# Changing a minibinder against a GntR family regulator

The target is a GntR family transcriptional regulator from Pseudomonadota, possibly a single domain of it.

Target sequence: MSVPTLPVAPRRRMRSLAQDVVDALSAQIQAGALRPGDKLPTETEVMVAQGVSRTVVREAISRMQASGLVETRHGIGSFVLDRVHSSVGIDPATITTIRDVLAILEVRISLESECASLAAQRATAEDLVGLRRALDAIAVAAHAGVDTVAPDYQFHLQIARVTGNRYFVEIMSQLGATLIPRARVNSAGIAGDDLDRYMARLNHEHEDIYEAIARHDPEAARAAMRTHLTKSRERLRRANEEAEGAGQAG

Starting binder, 94 residues: MRDRSREEIREMARMLMDILEEMLRQLDEREDIDERERFIAEELRFLLLIVRQIMKKGERKELPPDKVMEILRALMRIVREIVEEFERRDDDVD

In silico complex, binder last:
Amino acid sequence: MSVPTLPVAPRRRMRSLAQDVVDALSAQIQAGALRPGDKLPTETEVMVAQGVSRTVVREAISRMQASGLVETRHGIGSFVLDRVHSSVGIDPATITTIRDVLAILEVRISLESECASLAAQRATAEDLVGLRRALDAIAVAAHAGVDTVAPDYQFHLQIARVTGNRYFVEIMSQLGATLIPRARVNSAGIAGDDLDRYMARLNHEHEDIYEAIARHDPEAARAAMRTHLTKSRERLRRANEEAEGAGQAG
Amino acid sequence: MRDRSREEIREMARMLMDILEEMLRQLDEREDIDERERFIAEELRFLLLIVRQIMKKGERKELPPDKVMEILRALMRIVREIVEEFERRDDDVD
């Protein structure tokens, strides 16, 4: 029953391409480059940017619409949905609001603290090269003043991979798609006139995690990850409260 | 001065994008990619996004040209490490 004939290149290729477009557009939403209410690039612009056919782009947008990330308005375009103002109950398709991200960070704190501990026990030299590479990508994005949500999550995902337990990776992959609102709040509220200090603090937190894993110190890794995620949750909570206050004043 | 810097920036960015797009194309052509290769593909997609965003900031003059080039060079070092890992895995398969 589960012995598939895997080399069906055309079918796998078409499905993978559409998901690549979904991932790319979702990453722009997560990074804050596309905000709630913004119009998506046109189908033609997406075709050119991603190097794919119109059929692939339409499939990708259809998937995003089905998952509640965008809404299509006939003859006008597709628009990023604002999940912060939703009054509907919790639905997996609505796990994109700041409140949902804060709730998911609570889950991530427990999960990823253990991922870091296990990674410290199990990391190979090759794993450490990959972790350093992911950390360097965060540093580069931070120095550029580009939102670090996507590369930050890749660092966390790599830690989950190092555990050797594919279920950590699967859970982390599903949760990663829900961090979109944090990118905008962090960029606008936290990074202002203190960007260098913010980047230094964040880099220090990530370096502490990496160093504990590289030393093969599970308790230090657990503690460093817990501290990092707890601080990240608090920073996002405070930035969100300031953004809501500014919106009320304006 | 500014024309030379902008041309060098465009050349570095194009080189990065060419490498990233070619590696993504090679991974897409593979019949059986494993979980590590899937992670490499995710890394390449994020790096490509970062290159595009940094170029936008440079065109908007939100970053000075020497800073843009410094960041692009750091990205090239990261991409080179990915290429080396990818080539090692191909050698191990042989």

All structures and binding outcomes here were computed by a model, and none was measured.

## 1. F39->R + R45->S

After F39->R + R45->S, predicted affinity was lower, and the starting design remained the incumbent. F39, in binder helix 2, had packed against target L157 and R161. The arginine leaned on Q158 and R161 but brought a positive charge near target R133, which may have been unwelcome between two arginines. Binder position 45 made no lasting contact in either form.

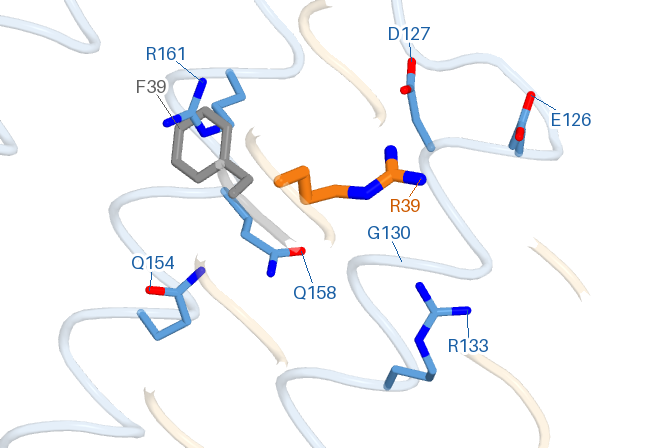
Binder F39->R near target R133, Q158 and R161, with the old side chain gray, the new one orange and target residues blue. In every panel, a dashed line is a polar contact in that particular model; the text follows the consensus of the predictions, so the two can differ.

## 2. R36->D + Q53->G

The calculation for R36->D + Q53->G gave much weaker binding. In helix 2, D36 replaced a repulsion from target R133 and R161 with a salt bridge to R161, an apparent improvement. However, G53 gave up most of the glutamine's packing on target V146, and glycine tends to destabilize helices. Those costs may have outweighed the new bridge.

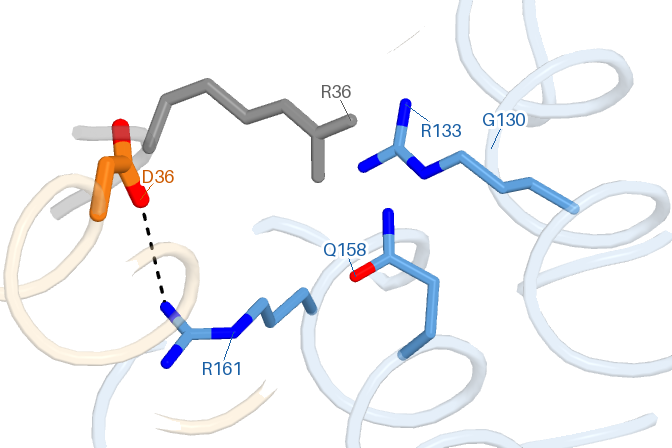
Binder R36->D near target R133 and R161.

## 3. R36->Q + K57->L

The model placed R36->Q + K57->L far below the incumbent and could not position the mutant reliably. Q36 removed a charge that had sat near target arginines. K57, in helix 2, had packed on target V146 and hydrogen-bonded to the backbone of G145. A leucine side chain cannot make that bond, a plausible cause of the decline.

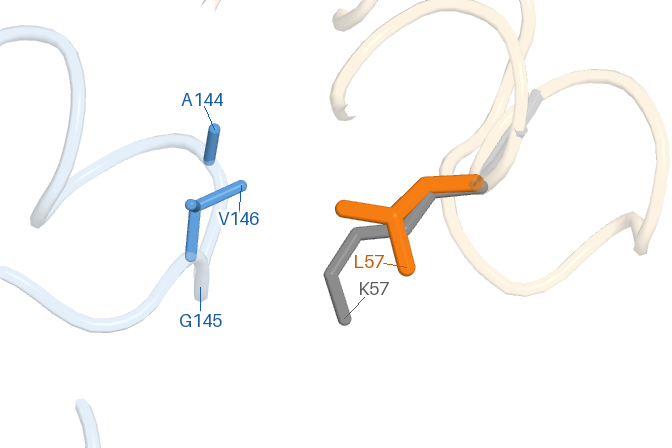
Binder K57->L beside target A144, G145 and V146, overlaid on the earlier pose.

## 4. L47->Y + I78->V

Given L47->Y + I78->V, the binder was expected to bind far worse. No trustworthy pose emerged. L47, in helix 2, had only grazed target A137, while I78, in helix 3, had packed on R133 and D136. Tyrosine may have been too bulky, or valine too short to preserve that packing.

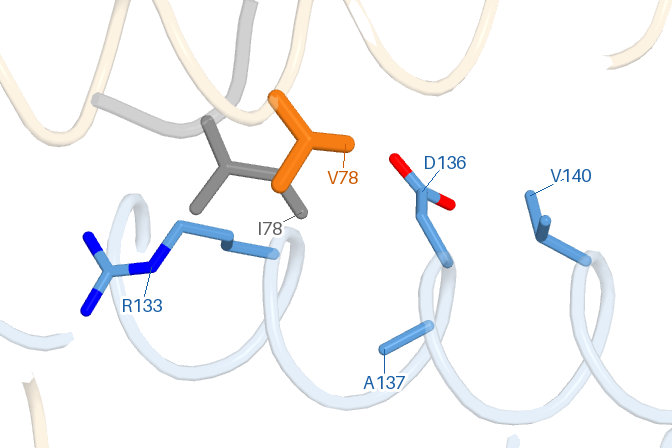
Binder I78->V facing target R133, D136, A137 and V140.

## 5. L44->A + I71->V

After L44->A + I71->V, predicted affinity was higher, and this mutant became the incumbent. Position 44, in helix 2, had no persistent target contact before or after. In helix 3, I71 had packed on target A144, whereas V71 reached both H143 and A144, and binder K67 also settled against H143. The smaller side chain may have let helix 3 sit closer, though A44 could have contributed indirectly.

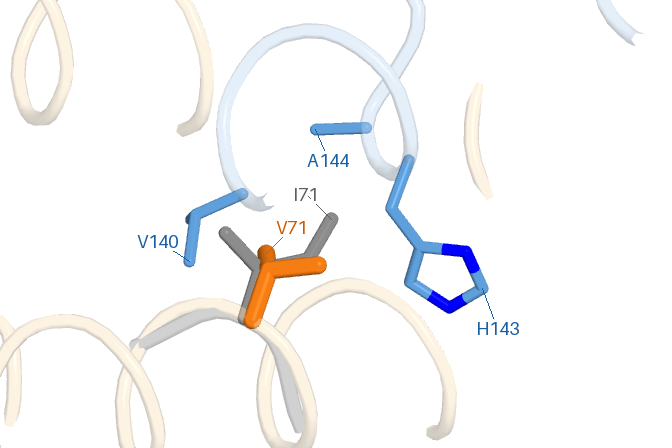
Binder I71->V near target V140, H143 and A144, with the old binder overlaid on the new pose.

## 6. E43->Q + R89->V

For E43->Q + R89->V, computed binding was far weaker, with no dependable placement on the target. E43, in helix 2, had formed a salt bridge with target R133, and the binder's loop residue R89 had formed one with E126. Glutamine keeps roughly the shape of glutamate without its charge, and valine is also neutral. Either lost bridge could have mattered.

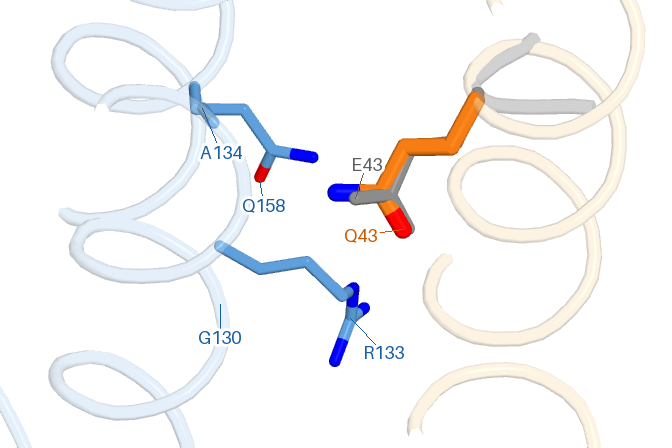
Binder E43->Q near target R133 and Q158, overlaid on the earlier pose.

## 7. E43->I + L63->V

In the predictions, E43->I + L63->V fell far below the incumbent and again left the pose uncertain. Isoleucine removed the charge facing target R133, while valine shortened a binder loop residue that had packed on A144. Both mutants lacking E43 fared badly, suggesting that its salt bridge mattered, although each carried a second change.

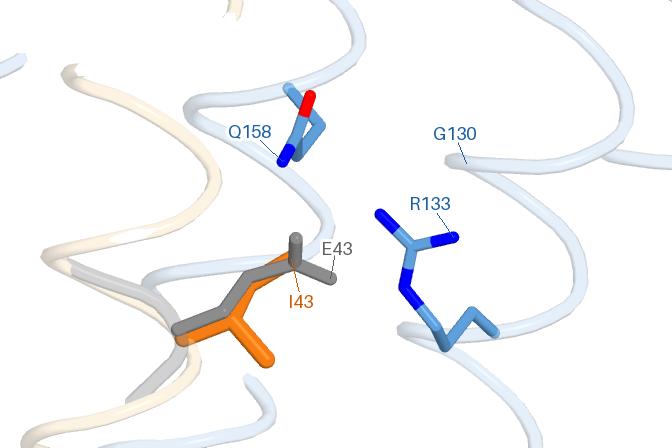
Binder E43->I near target R133 and Q158, overlaid on the earlier pose.

## 8. E42->Y + I82->V

With E42->Y + I82->V, the binder was expected to bind worse. In helix 2, Y42 packed on target Q154, which the glutamate had only brushed, and in helix 3, V82 kept the packing on R133. The pose shifted, however. Binder F46 left Q154 for A141 and V146, F39 left R161, and R36 lost a salt bridge to target E126. The new packing apparently failed to compensate.

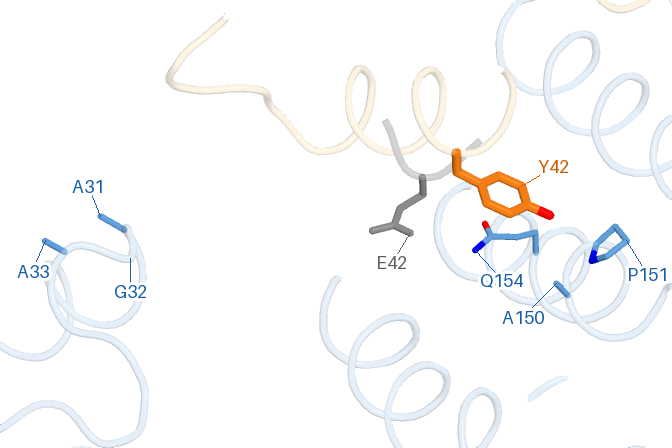
Binder E42->Y near target A150, P151 and Q154.

## 9. V71->W + I82->D

After V71->W + I82->D, predicted affinity was much lower, and the model found no convincing arrangement. Tryptophan probably crowded the spot where V71 had met target H143 and A144. Aspartate might seem a good partner for target R133, but I82 had packed against that residue, and a short, charged side chain is a poor substitute for such a nonpolar surface.

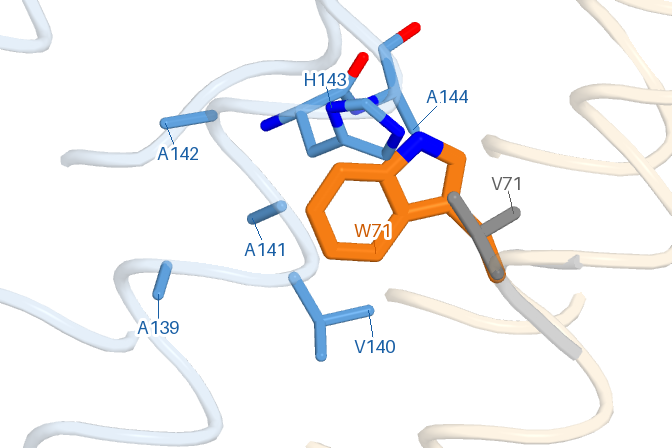
Binder V71->W near target V140, H143 and A144, overlaid on the earlier pose.

## 10. Q53->W + K67->Y

Binding computed for Q53->W + K67->Y was far weaker, and the mutant's position was unresolved. In the incumbent, Q53 had packed on target V146 and hydrogen-bonded to the backbone of D147. K67, in helix 3, had both packed on target H143 and bonded to its backbone. Large, rigid rings probably could not reproduce these contacts of flexible polar side chains.

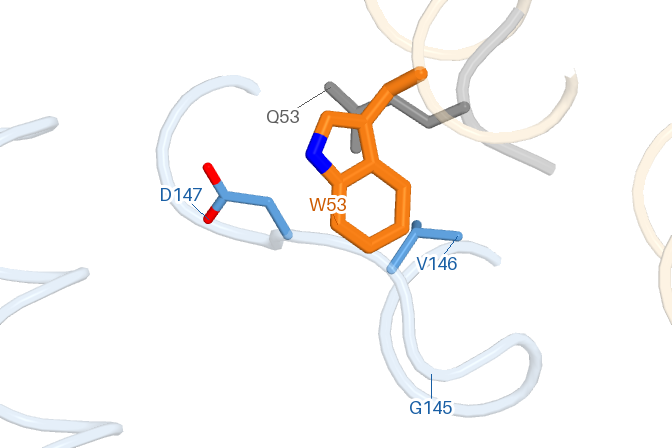
Binder Q53->W beside target G145, V146 and D147.

## 11. F39->G + I82->L

The model placed F39->G + I82->L above the incumbent, and both changes were carried forward. F39 had packed on target L157, Q158 and R161, whereas glycine only skimmed Q154 and R161. L82 still packed on R133. As the pose shifted, binder E35 gained a salt bridge and a backbone hydrogen bond to target R161. Removing the ring may have allowed that approach, which the long arginine of mutant 1 would not have made room for, but the leucine's share could not be separated.

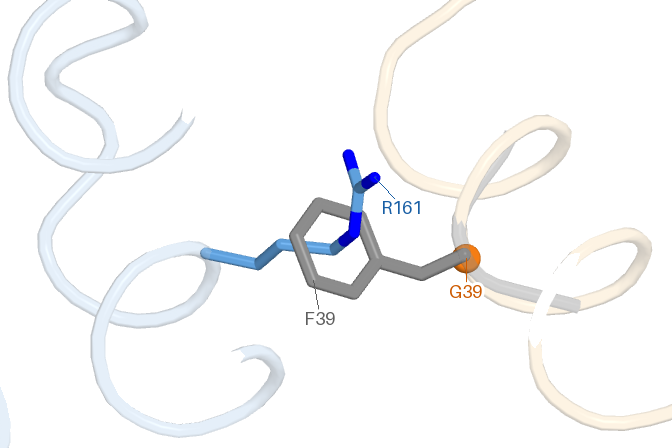
Binder F39->G near target R161, with the old binder overlaid on the new pose.

## 12. E42->I + I50->P

Given E42->I + I50->P, the binder was expected to bind much worse, and no credible pose was found. E42 had by now formed a salt bridge with target R161, which isoleucine could not keep. I50 had packed on target P151. Proline, lacking a backbone amide hydrogen, probably also distorted helix 2, which carried much of the interface.

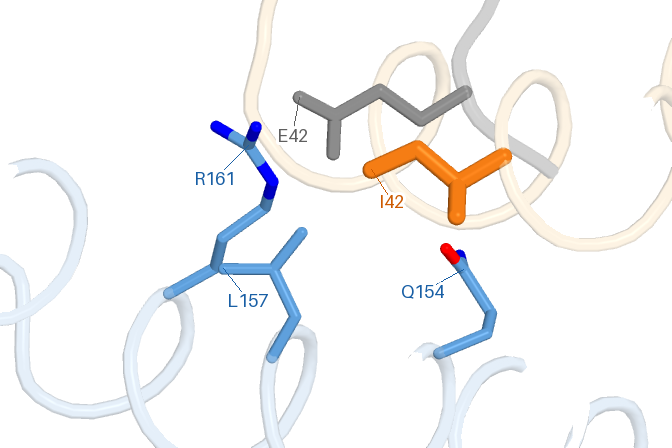
Binder E42->I near target Q154, L157 and R161, overlaid on the earlier pose.

## 13. E31->F + L82->F

After E31->F + L82->F, predicted affinity was lower. Binder position 31, in a loop, had no stable target contact either way. F82 packed on target R133 as leucine had, but the pose moved: binder I78 lost A137, while K67 gained a hydrogen bond to H143. The larger ring may have propped part of helix 3 away from the target.

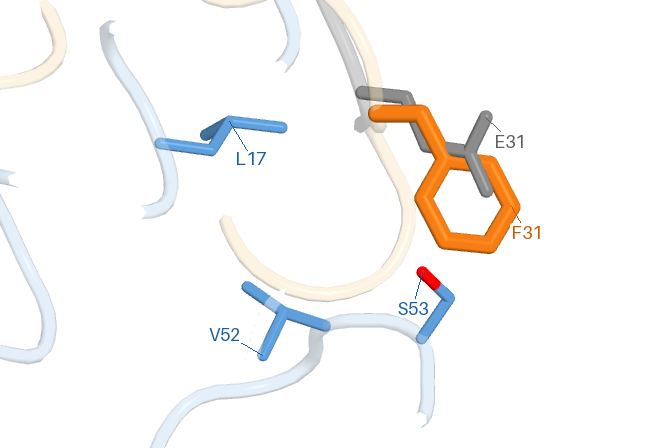
Binder E31->F with target L17, V52 and S53, the old binder overlaid on the new pose.

## 14. Q53->L + R60->M

The calculation for Q53->L + R60->M gave weaker binding. Leucine kept the packing on target V146, and position 60, in helix 2, made no sustained contact in either form. The pose shifted, and binder I78 again lost A137. These contacts did not clearly explain the result, though glycine, tryptophan and leucine at position 53 had now all appeared in poorer mutants.

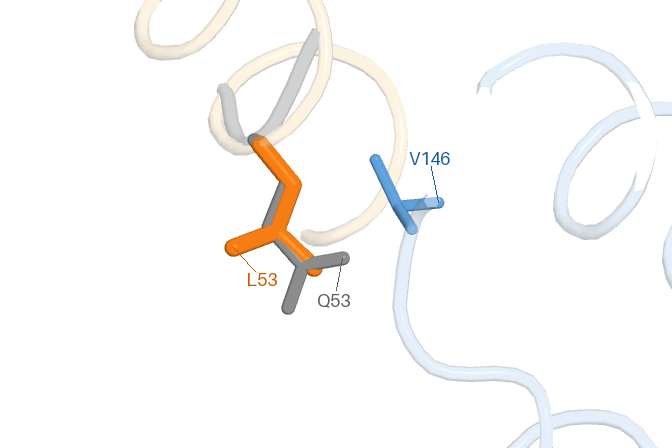
Binder Q53->L beside target V146, with the old binder overlaid on the new pose.

## 15. R25->K + I78->M

In the predictions, R25->K + I78->M ranked below the incumbent. Position 25, in helix 1, did not engage the target. M78 kept the isoleucine's contacts with target R133, D136 and A137 and added V140, while binder E81 gained a salt bridge to R133. Yet the shifted pose pulled binder I50 off P151, and I54 and V71 off A144. Local gains seemed to cost packing elsewhere.

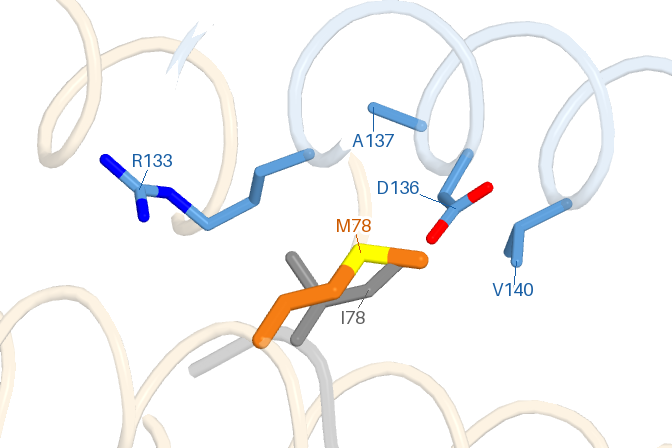
Binder I78->M facing target R133, D136, A137 and V140.

## 16. L47->M + E85->M

With L47->M + E85->M, the binder was expected to bind far worse and could not be placed with confidence. L47 had made only glancing contact with target A137. E85, in helix 3, had formed a salt bridge with R133 despite lying near the like-charged E126. Methionine removed both attraction and repulsion, and the bridge may have mattered more. However, both mutants that altered L47 did badly, so that change was also suspect.

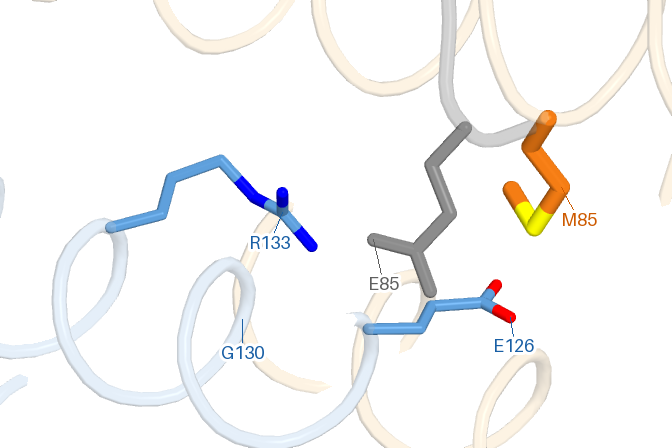
Binder E85->M near target E126 and R133, overlaid on the earlier pose.

## 17. F46->M + K56->E

After F46->M + K56->E, predicted affinity was higher, and the mutant became the incumbent. F46, in helix 2, had packed on target A150, Y153 and Q154. In a shifted pose, methionine kept A150 and Q154, gave up Y153 and added A137 and P151. Its flexible chain may have fitted between the target helices better than a ring. Position 56, also in helix 2, had no regular target contact, though an indirect effect of reversing its charge remained possible.

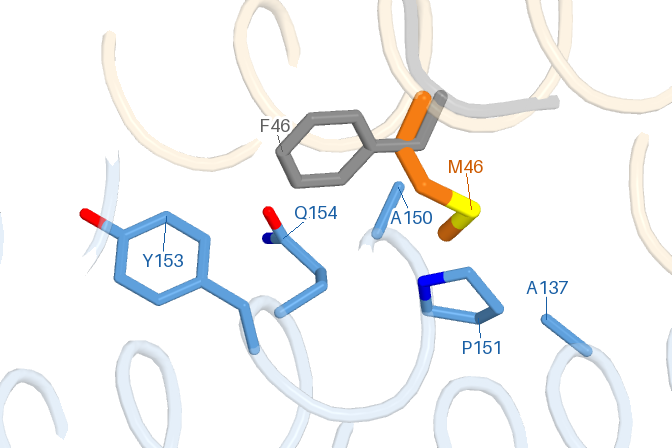
Binder F46->M among target A137, A150, P151, Y153 and Q154.

## What this target wants from a binder

The best design was mutant 17, which carried F39->G + L44->A + F46->M + K56->E + V71->I's reverse, I71->V + I82->L. It was predicted to bind far better than the starting design, with a confidently modelled interface.

Final binder: MRDRSREEIREMARMLMDILEEMLRQLDEREDIDERERGIAEEARMLLLIVRQIMEKGERKELPPDKVMEVLRALMRIVRELVEEFERRDDDVD

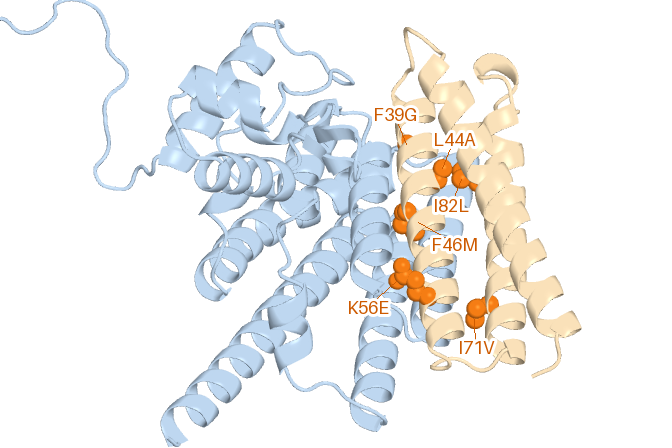
The final complex, with the target pale blue, the binder pale orange and side chains that differ from the start as orange spheres.

The predictions favored an interface carried by binder helices 2 and 3, with glutamates facing the target's arginines: E43 and E85 against R133, and E35 and E42 against R161. Binder R36 and R88 supplied the opposite charge for target E126.

For packing, they favored medium-sized nonpolar side chains: M46 and I50 around target P151, L75 on V140, I78 and L82 along R133, and I54, L63 and V71 around A144. Position 39 did well with no side chain. Near target H143 through V146, they favored flexible polar residues, with Q53 packing on V146 and K57 and K67 bonding to the target backbone.

Because changes came in pairs, these preferences remain inferences. The predictions argued against neutralizing the bridging glutamates, replacing L47, putting proline in helix 2, or adding aromatic bulk at binder positions 53, 67, 71 and 82. They also warned against judging a change by one new contact, since a shifted pose could lose others.